Target, bacterial shikimate kinase: MAAKGAEKTAGSVVLIGMPGAGKSTIGVMLAKELAKDFVDTDVLIQVREGRTLQSIMDGADYLHLRQIEEAALLDAHLPAHVVATGGSAVYSDAGMQHLKQYGVAVFLDLPLADLQRRIHNYAERGIARRPGQTFEALFAERRTLYLQHADIVVDCHDKTPERIIGEIIRALARF

Starting minibinder: MRKPFAEMTEEEQDEYFAPFIAPALRIRIDEFGLDEEAYERLARRYLPPDKADAEMVVYREIMREKAEEAGQ

Predicted complex (target, then binder):
């Protein structure tokens, strides 16, 4: 696609993936590599609500948290950012389309076993899910959504942070 | 509060990111099992030299504390 350089341009990189995929850590390192600003949407939610995510989840069901998250995404103006999203952001079609208007979505893809090893206490990280849903069922459900929204998929299995970042950067250059 | 990121010098960007990168590296000790060599490589890549030096002191303290908790 032969676009002039100026029109390609102020791109954001929206990281999606399960809790434990390393979105914030990879995100901040990637932002430094790309000389872009960085934001974690969980922080945006907390600032807008004046409460921690855990406090919000303690007072609301998982569907209400998704509505709060969607509102925060839709209100955000994030050109030229690397954006680390919460694991449930992909449930909001409108929120994802809003974030992607400035750039591309990158799915940090990890096998279930890798995620389980990384998140010993994943319930304590405020994972919004229906009562009784296993992590395996949540993984399968969300992976379908991550794949639907992703412009780039990076297989993170057995890769160092530097390698993952390098793969993202190379994929961004071809996109 | 802060000037637009596009108006920052490289030094200002380094100082902007250092407070985010250092905690992110500490999380990676646990999540990825980073040994000292891997930790130092990331610190030197993503932090200014003086902050990378300071971060290695922090890493060694963290690892000493973990050894005391586990080996005693």
């Amino acid at each position: 696609m032969a676009a002039k350089g100026a029109e390609k341009t102020a791109g954001s990189v929206v990281l999606i993936g399960m809790p434990g995929a390393g979105k914030s850590t990879i995100g901040v390192m990637l932002a430094k590599e790309l000389a872009k600003d960085f934001v974690d949407t969980d922080v945006l939610i907390q600032v807008r609500e004046g409460r921690t995510l855990q406090s919000i989840m303690d007072g609301a069901d998982y569907l209400h948290l998704r509505q709060i998250e969607e509102a925060a995404l839709l209100d955000a103006h994030l050109p030229a950012h690397v954006v680390a999203t919460g694991g449930s952001a992909v449930y909001s079609d409108a929120g994802m389309q809003h974030l992607k208007q400035y750039g591309v979505a990158v799915f940090l893809d990890l096998p279930l076993a890798d995620l389980q090893r990384r998140i010993h206490n994943y319930a304590e990280r405020g994972i919004a899910r229906r009562p009784g849903q296993t992590f395996e069922a949540l993984f399968a459900e969300r992976r379908t959504l991550y794949l639907q929204h992703a412009d780039i998929v990076v297989d993170c299995h057995d890769k160092t942070p530097e390698r993952i970042i390098g793969e993202i950067i190379r994929a961004l250059a071809r996109f | 509060m802060r000037k637009p990121f596009a108006e920052m010098t490289e030094e200002e960007q380094d100082e902007y990111f250092a407070p985010f990168i250092a905690p992110a590296l500490r999380i990676r000790i646990d999540e990825f099992g980073l040994d000292e060599e891997a930790y130092e490589r990331l610190a030197r890549r993503y932090l200014p030299p003086d902050k990378a030096d300071a971060e290695m002191v922090v890493y060694r303290e963290i690892m000493r504390e973990k050894a005391e908790e586990a080996g005693q």

The structures and binding effects described here were predicted by a model, and experiments might show something different.

## Round 1: L34F

With L34F, the binder was predicted to bind far better than the starting design, and this variant became the current lead. Position 34 lay in the loop between the binder's first and second helices, where neither leucine nor phenylalanine kept a steady contact with the target. The only gain was nearby, as binder L42 came to rest against target M29. The larger ring may have helped settle the two helices, but the contacts did not explain an effect of this size.

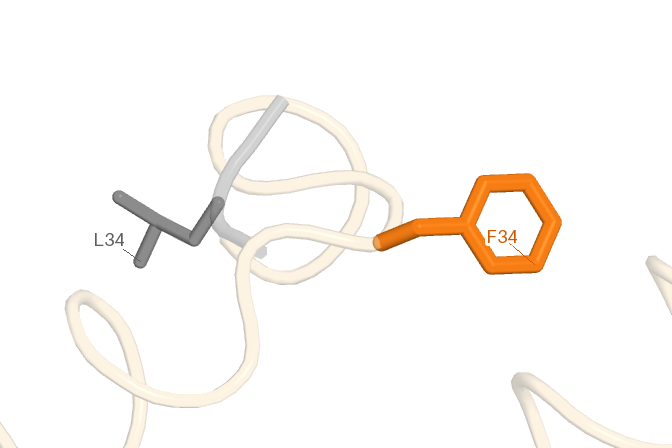
L34F with the old binder laid onto the new pose, the old side chain in gray and the new in orange; target residues, blue in these close-ups, are too distant to appear. Each close-up shows one of several predicted models, with close polar atoms joined by dashes; a bond that most other predictions lack is treated as absent in the text.

## Round 2: F17Y+I27R

F17Y+I27R was predicted to bind far worse than the current lead and was dropped. Both positions were on the binder's first helix, where F17 had packed against target A31 and K32, and I27 against target T25. The variant could not be placed on the target with confidence, so its new contacts were unknown. Each substitution brought a polar group into a nonpolar contact, and either or both could have been responsible.

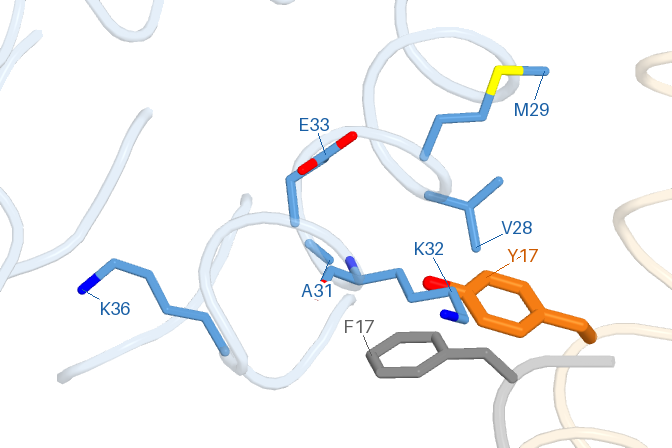
F17Y, with the variant laid onto the earlier design's pose, near target V28, A31, K32 and K36.

## Round 3: R45A

The substitution R45A gave a binder predicted to bind much more weakly, and the current lead stayed in place. From the binder's second helix, R45 had formed a salt bridge with target E33. Alanine, short and uncharged, made no lasting contact. Since nothing else was substituted, the loss could be assigned to this arginine, most likely to its pairing with the target's carboxylate.

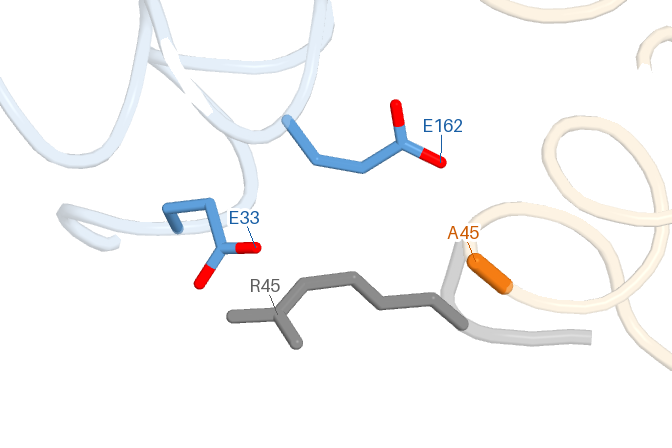
R45A beside target E33 and E162.

## Round 4: D14N+I27R

D14N+I27R was predicted to bind far worse and was not kept. On the binder's first helix, D14 had made a salt bridge with target K32, which the neutral N14 reduced to a hydrogen bond. Binder I27 had rested on target T25, whereas R27 only grazed target S24. A salt bridge between binder R2 and target D37 also disappeared.

Weaker charge pairing and lost packing were both plausible causes. I27R was shared with round 2, which made it a suspect, but it was not tested alone.

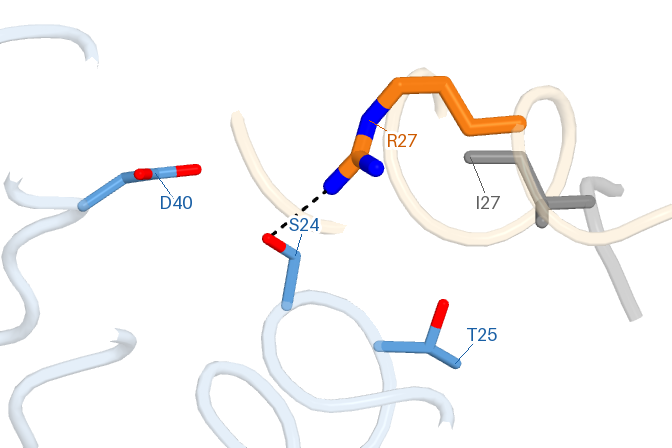
I27R near target S24, T25 and D40.

## Round 5: F17L+I27D

The variant F17L+I27D was predicted to bind more weakly than the current lead, so it was set aside. Binder L17 still touched target K32 but lacked the phenylalanine's contact with target A31, and binder D27 gave up the isoleucine's packing on target T25 without finding another partner. Binder I21 also lost target M29, and binder F32 lost target P161.

The pattern suggested thinner nonpolar packing along the first helix. Charges of both signs at position 27 had now appeared in poorer designs, though always alongside another substitution.

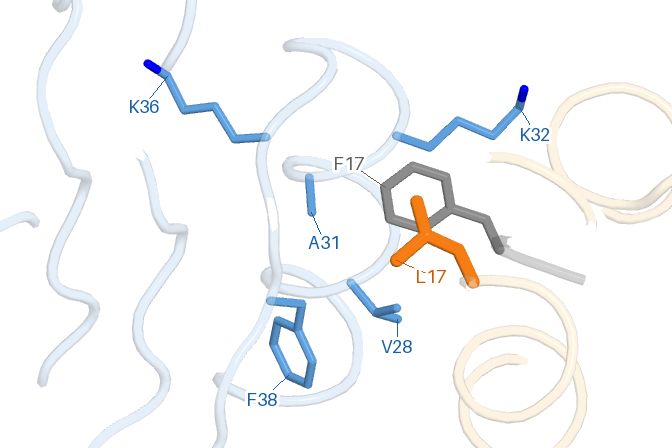
F17L among target V28, A31, K32, K36 and F38.

## Round 6: P19A+F20L

P19A+F20L was predicted to bind better and became the current lead, with F34 retained. Neither proline nor alanine at binder position 19 had a steady target contact, and binder L20 packed against target V28 as F20 had. Binder L42 lost its contact with target M29.

These contacts offered no clear reason for the gain. Alanine supplies the backbone NH that proline lacks and may have steadied the first helix, or leucine may have fitted more easily beside the target's valine. The two effects could not be separated.

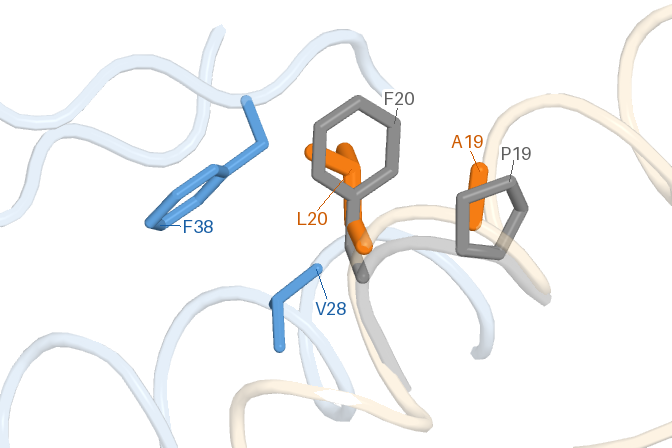
P19A+F20L with target V28 and F38.

## Round 7: R28G

Carrying R28G, the binder was predicted to bind more tightly, and the substitution joined the current lead. R28, on the binder's first helix, had packed against target T25, which glycine only brushed. Around it the interface rearranged: binder E31 gained a hydrogen bond to target T25, binder F32 reached target I164, and binder L42 returned to target M29. Binder A24 stopped packing on target T25, and binder E31 on target R118.

Removing the long side chain may have let its neighbours settle closer to the target. In the starting design, this arginine had also sat near the positive charge of target R118, so relief of repulsion could have contributed.

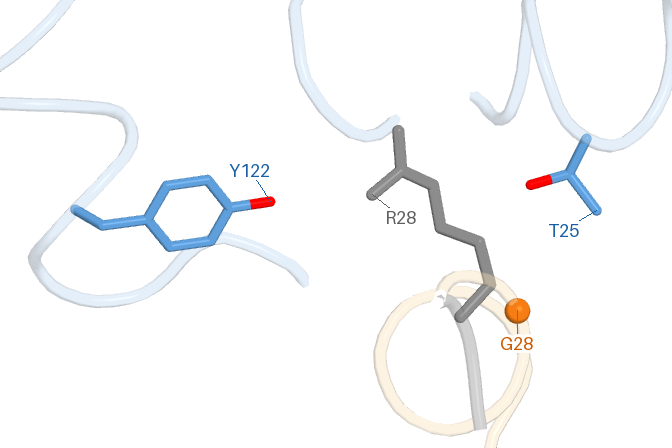
R28G near target T25 and Y122.

## Round 8: A24Y

A24Y was predicted to bind about as well as the current lead and was not adopted. Binder A24, on the first helix, had made a backbone hydrogen bond to target T25. Tyrosine preserved it, packed against target S24, V28 and F38, and formed a hydrogen bond with target D40. However, binder L25 and L42 both lost target M29, and binder F32 lost target I164. The site had room for a ring, but the local gains appeared to be offset by looser packing elsewhere.

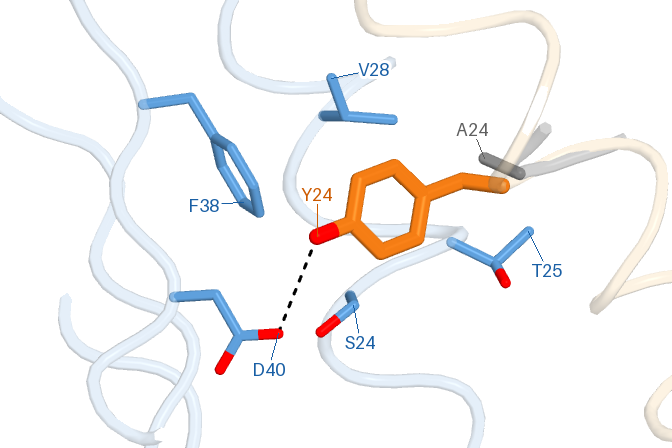
A24Y among target S24, T25, V28, F38 and D40.

## Round 9: A24V

Predicted binding was essentially unchanged with A24V, and the current lead kept its alanine. Valine packed against target S24, T25 and V28 in place of the backbone hydrogen bond, while binder L25 again lost target M29. Both larger residues at position 24 thus seemed to trade contacts with their neighbour, for no net benefit.

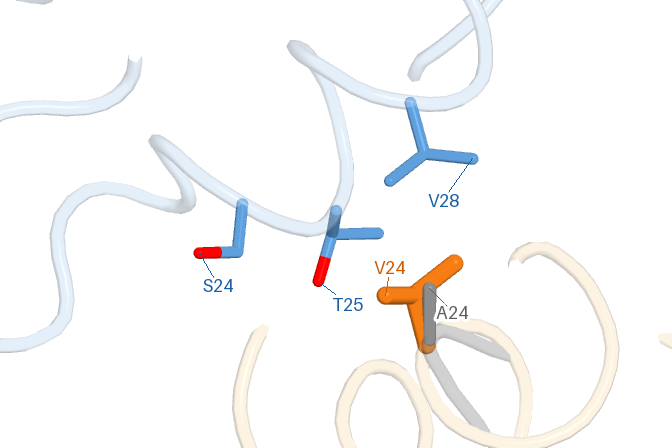
A24V against target S24, T25 and V28.

## Round 10: F32I

The F32I variant was predicted to bind about as tightly as the current lead, which it did not replace. On the binder's first helix, F32 had lain against target G22, T25, I26, P161 and I164. Isoleucine kept G22 and T25, left the others and touched target R118.

Binder A24 and F34 gained packing on target T25, and binder E31 on target G20. Further away, target K32 lost its salt bridge with binder D14 and its packing with binder Y46. The binder apparently shifted to accommodate a smaller hydrophobic residue, so a ring did not seem essential here.

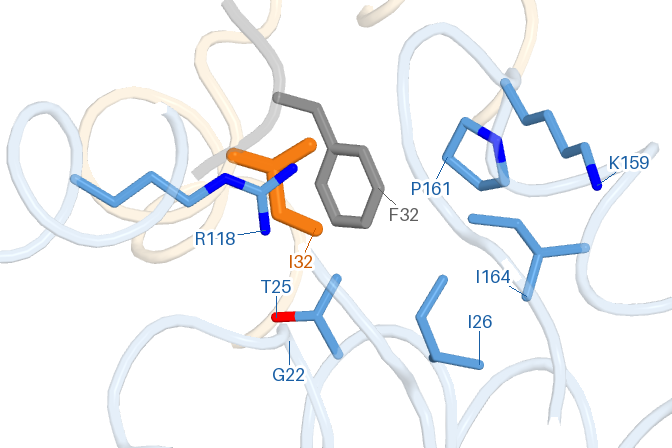
F32I near target G22, T25, I26, R118, P161 and I164.

## Round 11: G28L+Y46S

G28L+Y46S was predicted to bind far more weakly and was discarded. Y46, on the binder's second helix, had covered target M29, K32 and E33 and made a hydrogen bond to E33, whereas serine scarcely reached M29 and K32. Binder L28 added packing on target T25 and M29, where glycine had done little. Binder A24 and I27 gained target T25 and binder E31 packed on target R118, but binder F32 lost target T25 and binder L20 lost target F38.

Losing the tyrosine's broad surface was a likely cost. Yet restoring bulk at position 28 also partly reversed the rearrangement of round 7, so neither substitution could take all the blame.

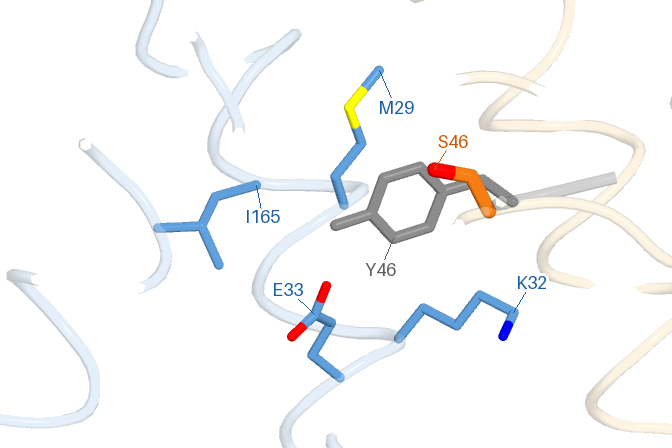
Y46S near target M29, K32, E33 and I165.

## Round 12: L25W

With L25W, the binder was predicted to bind worse, so leucine stayed. Both side chains packed against target M29 from the binder's first helix. With tryptophan, binder L42 lost target M29 and P161, and binder L20 lost target V28. Binder Y16, A24 and E31 gained packing on target D37, V28 and G20 respectively, which evidently did not compensate. The indole may have been too bulky for this spot, easing the second helix away from the target.

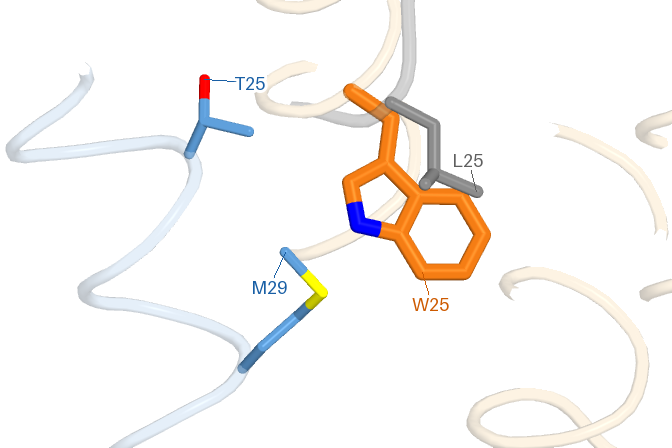
L25W beside target T25 and M29.

## Round 13: I21K+Y46R

I21K+Y46R was predicted to bind much worse than the current lead and was not carried forward. Binder I21 had packed on target V28 and K32, and binder Y46 had spanned target M29, K32 and E33. No reliable pose emerged for the variant. Both substitutions put a positive charge where a side chain had rested on target K32, so repulsion and lost packing were reasonable guesses, though their shares remained unknown.

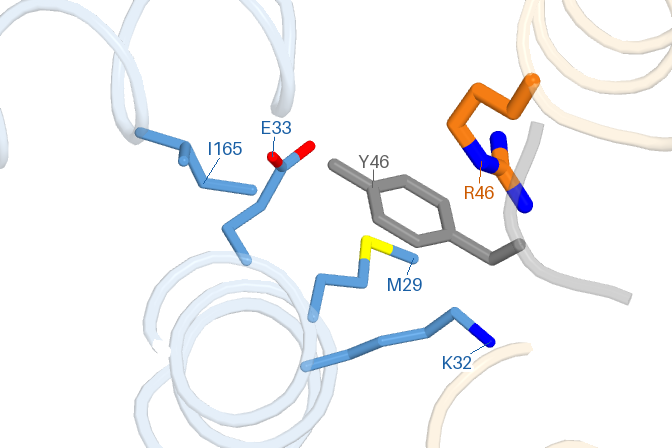
Y46R, with the variant laid onto the earlier design's pose, near target M29, K32, E33 and I165.

## Round 14: F34L

The reversion F34L was predicted to bind about equally well, and the current lead kept F34. This binder loop residue now packed against target P161, and leucine did the same. The large predicted benefit of phenylalanine in round 1 may therefore have depended on the surrounding sequence, which had since changed at positions 19, 20 and 28.

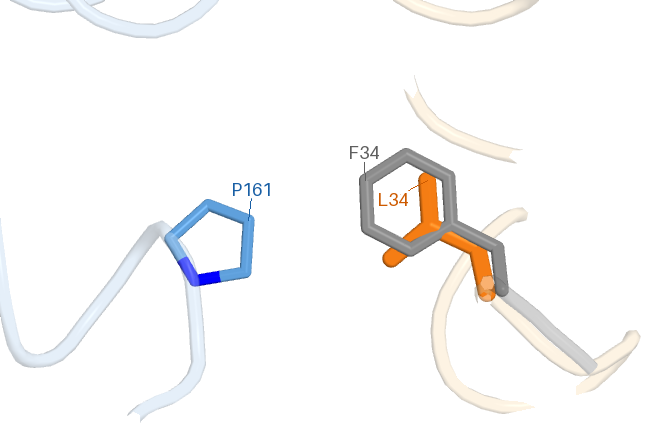
F34L beside target P161.

## Round 15: D14E+E31H

D14E+E31H left predicted binding much as it was and was not adopted. Binder E14 preserved the salt bridge with target K32. At binder position 31, histidine kept the backbone hydrogen bond to target R118 but exchanged the hydrogen bond to target T25 for packing on target G20. Binder A24 gained target V28, binder F32 lost target I164, and binder Y46 swapped packing on target K32 for a backbone hydrogen bond to it. Retaining the charge at position 14 and the backbone contact at position 31 may explain why the pair was tolerated.

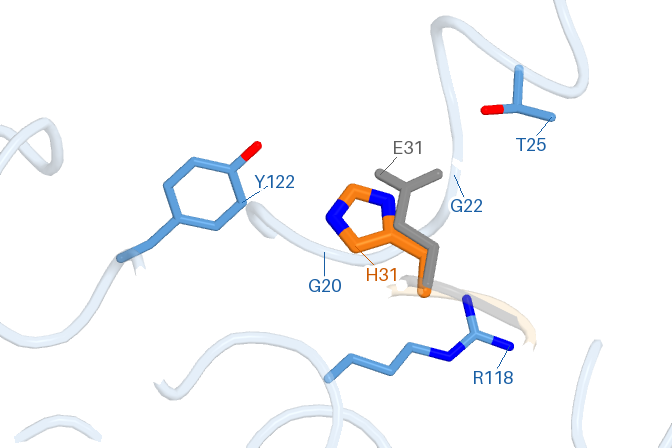
E31H near target G20, G22, T25, R118 and Y122.

## What the predictions favored

The best design was the lead from round 7, P19A+F20L+R28G+L34F: MRKPFAEMTEEEQDEYFAALIAPALRIGIDEFGFDEEAYERLARRYLPPDKADAEMVVYREIMREKAEEAGQ

It had a confidently modelled interface and was predicted to bind far better than the starting design.

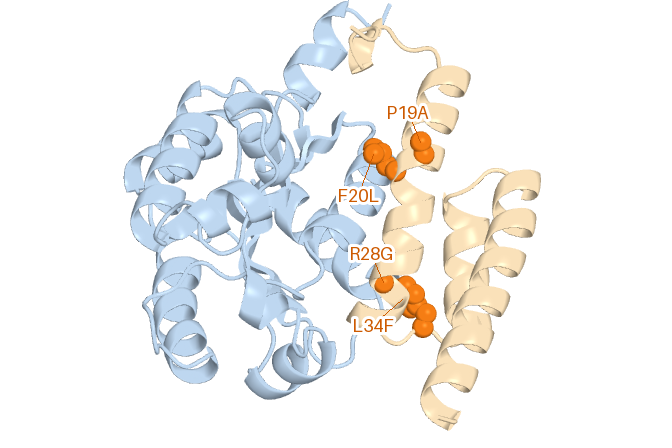
The final complex, with the target in pale blue, the binder in pale orange and the side chains that differ from the start as orange spheres.

The predictions favored nonpolar cover for the target helix running from T25 to E33. Binder F17, L20, I21 and L25 provided it across target V28, M29, A31 and K32, joined by L42 and Y46 from the second helix. Binder F32 and F34 extended the packing to target P161, although isoleucine at 32 or leucine at 34 served about as well in the later background.

Complementary charges flanked this surface. The clearest case was binder R45 opposite target E33. An acidic residue at binder position 14 paired with target K32, and binder R41 paired with target E162. Binder F5 and Y16 held the edge around target D37, but like R41 they were never varied.

Glycine was favored over arginine at binder position 28, and extra bulk brought no predicted gain at 24 and a loss with tryptophan at 25. The predictions also argued against charges at binder positions 21 and 27 and against replacing F17 or Y46, though that evidence came only from paired substitutions.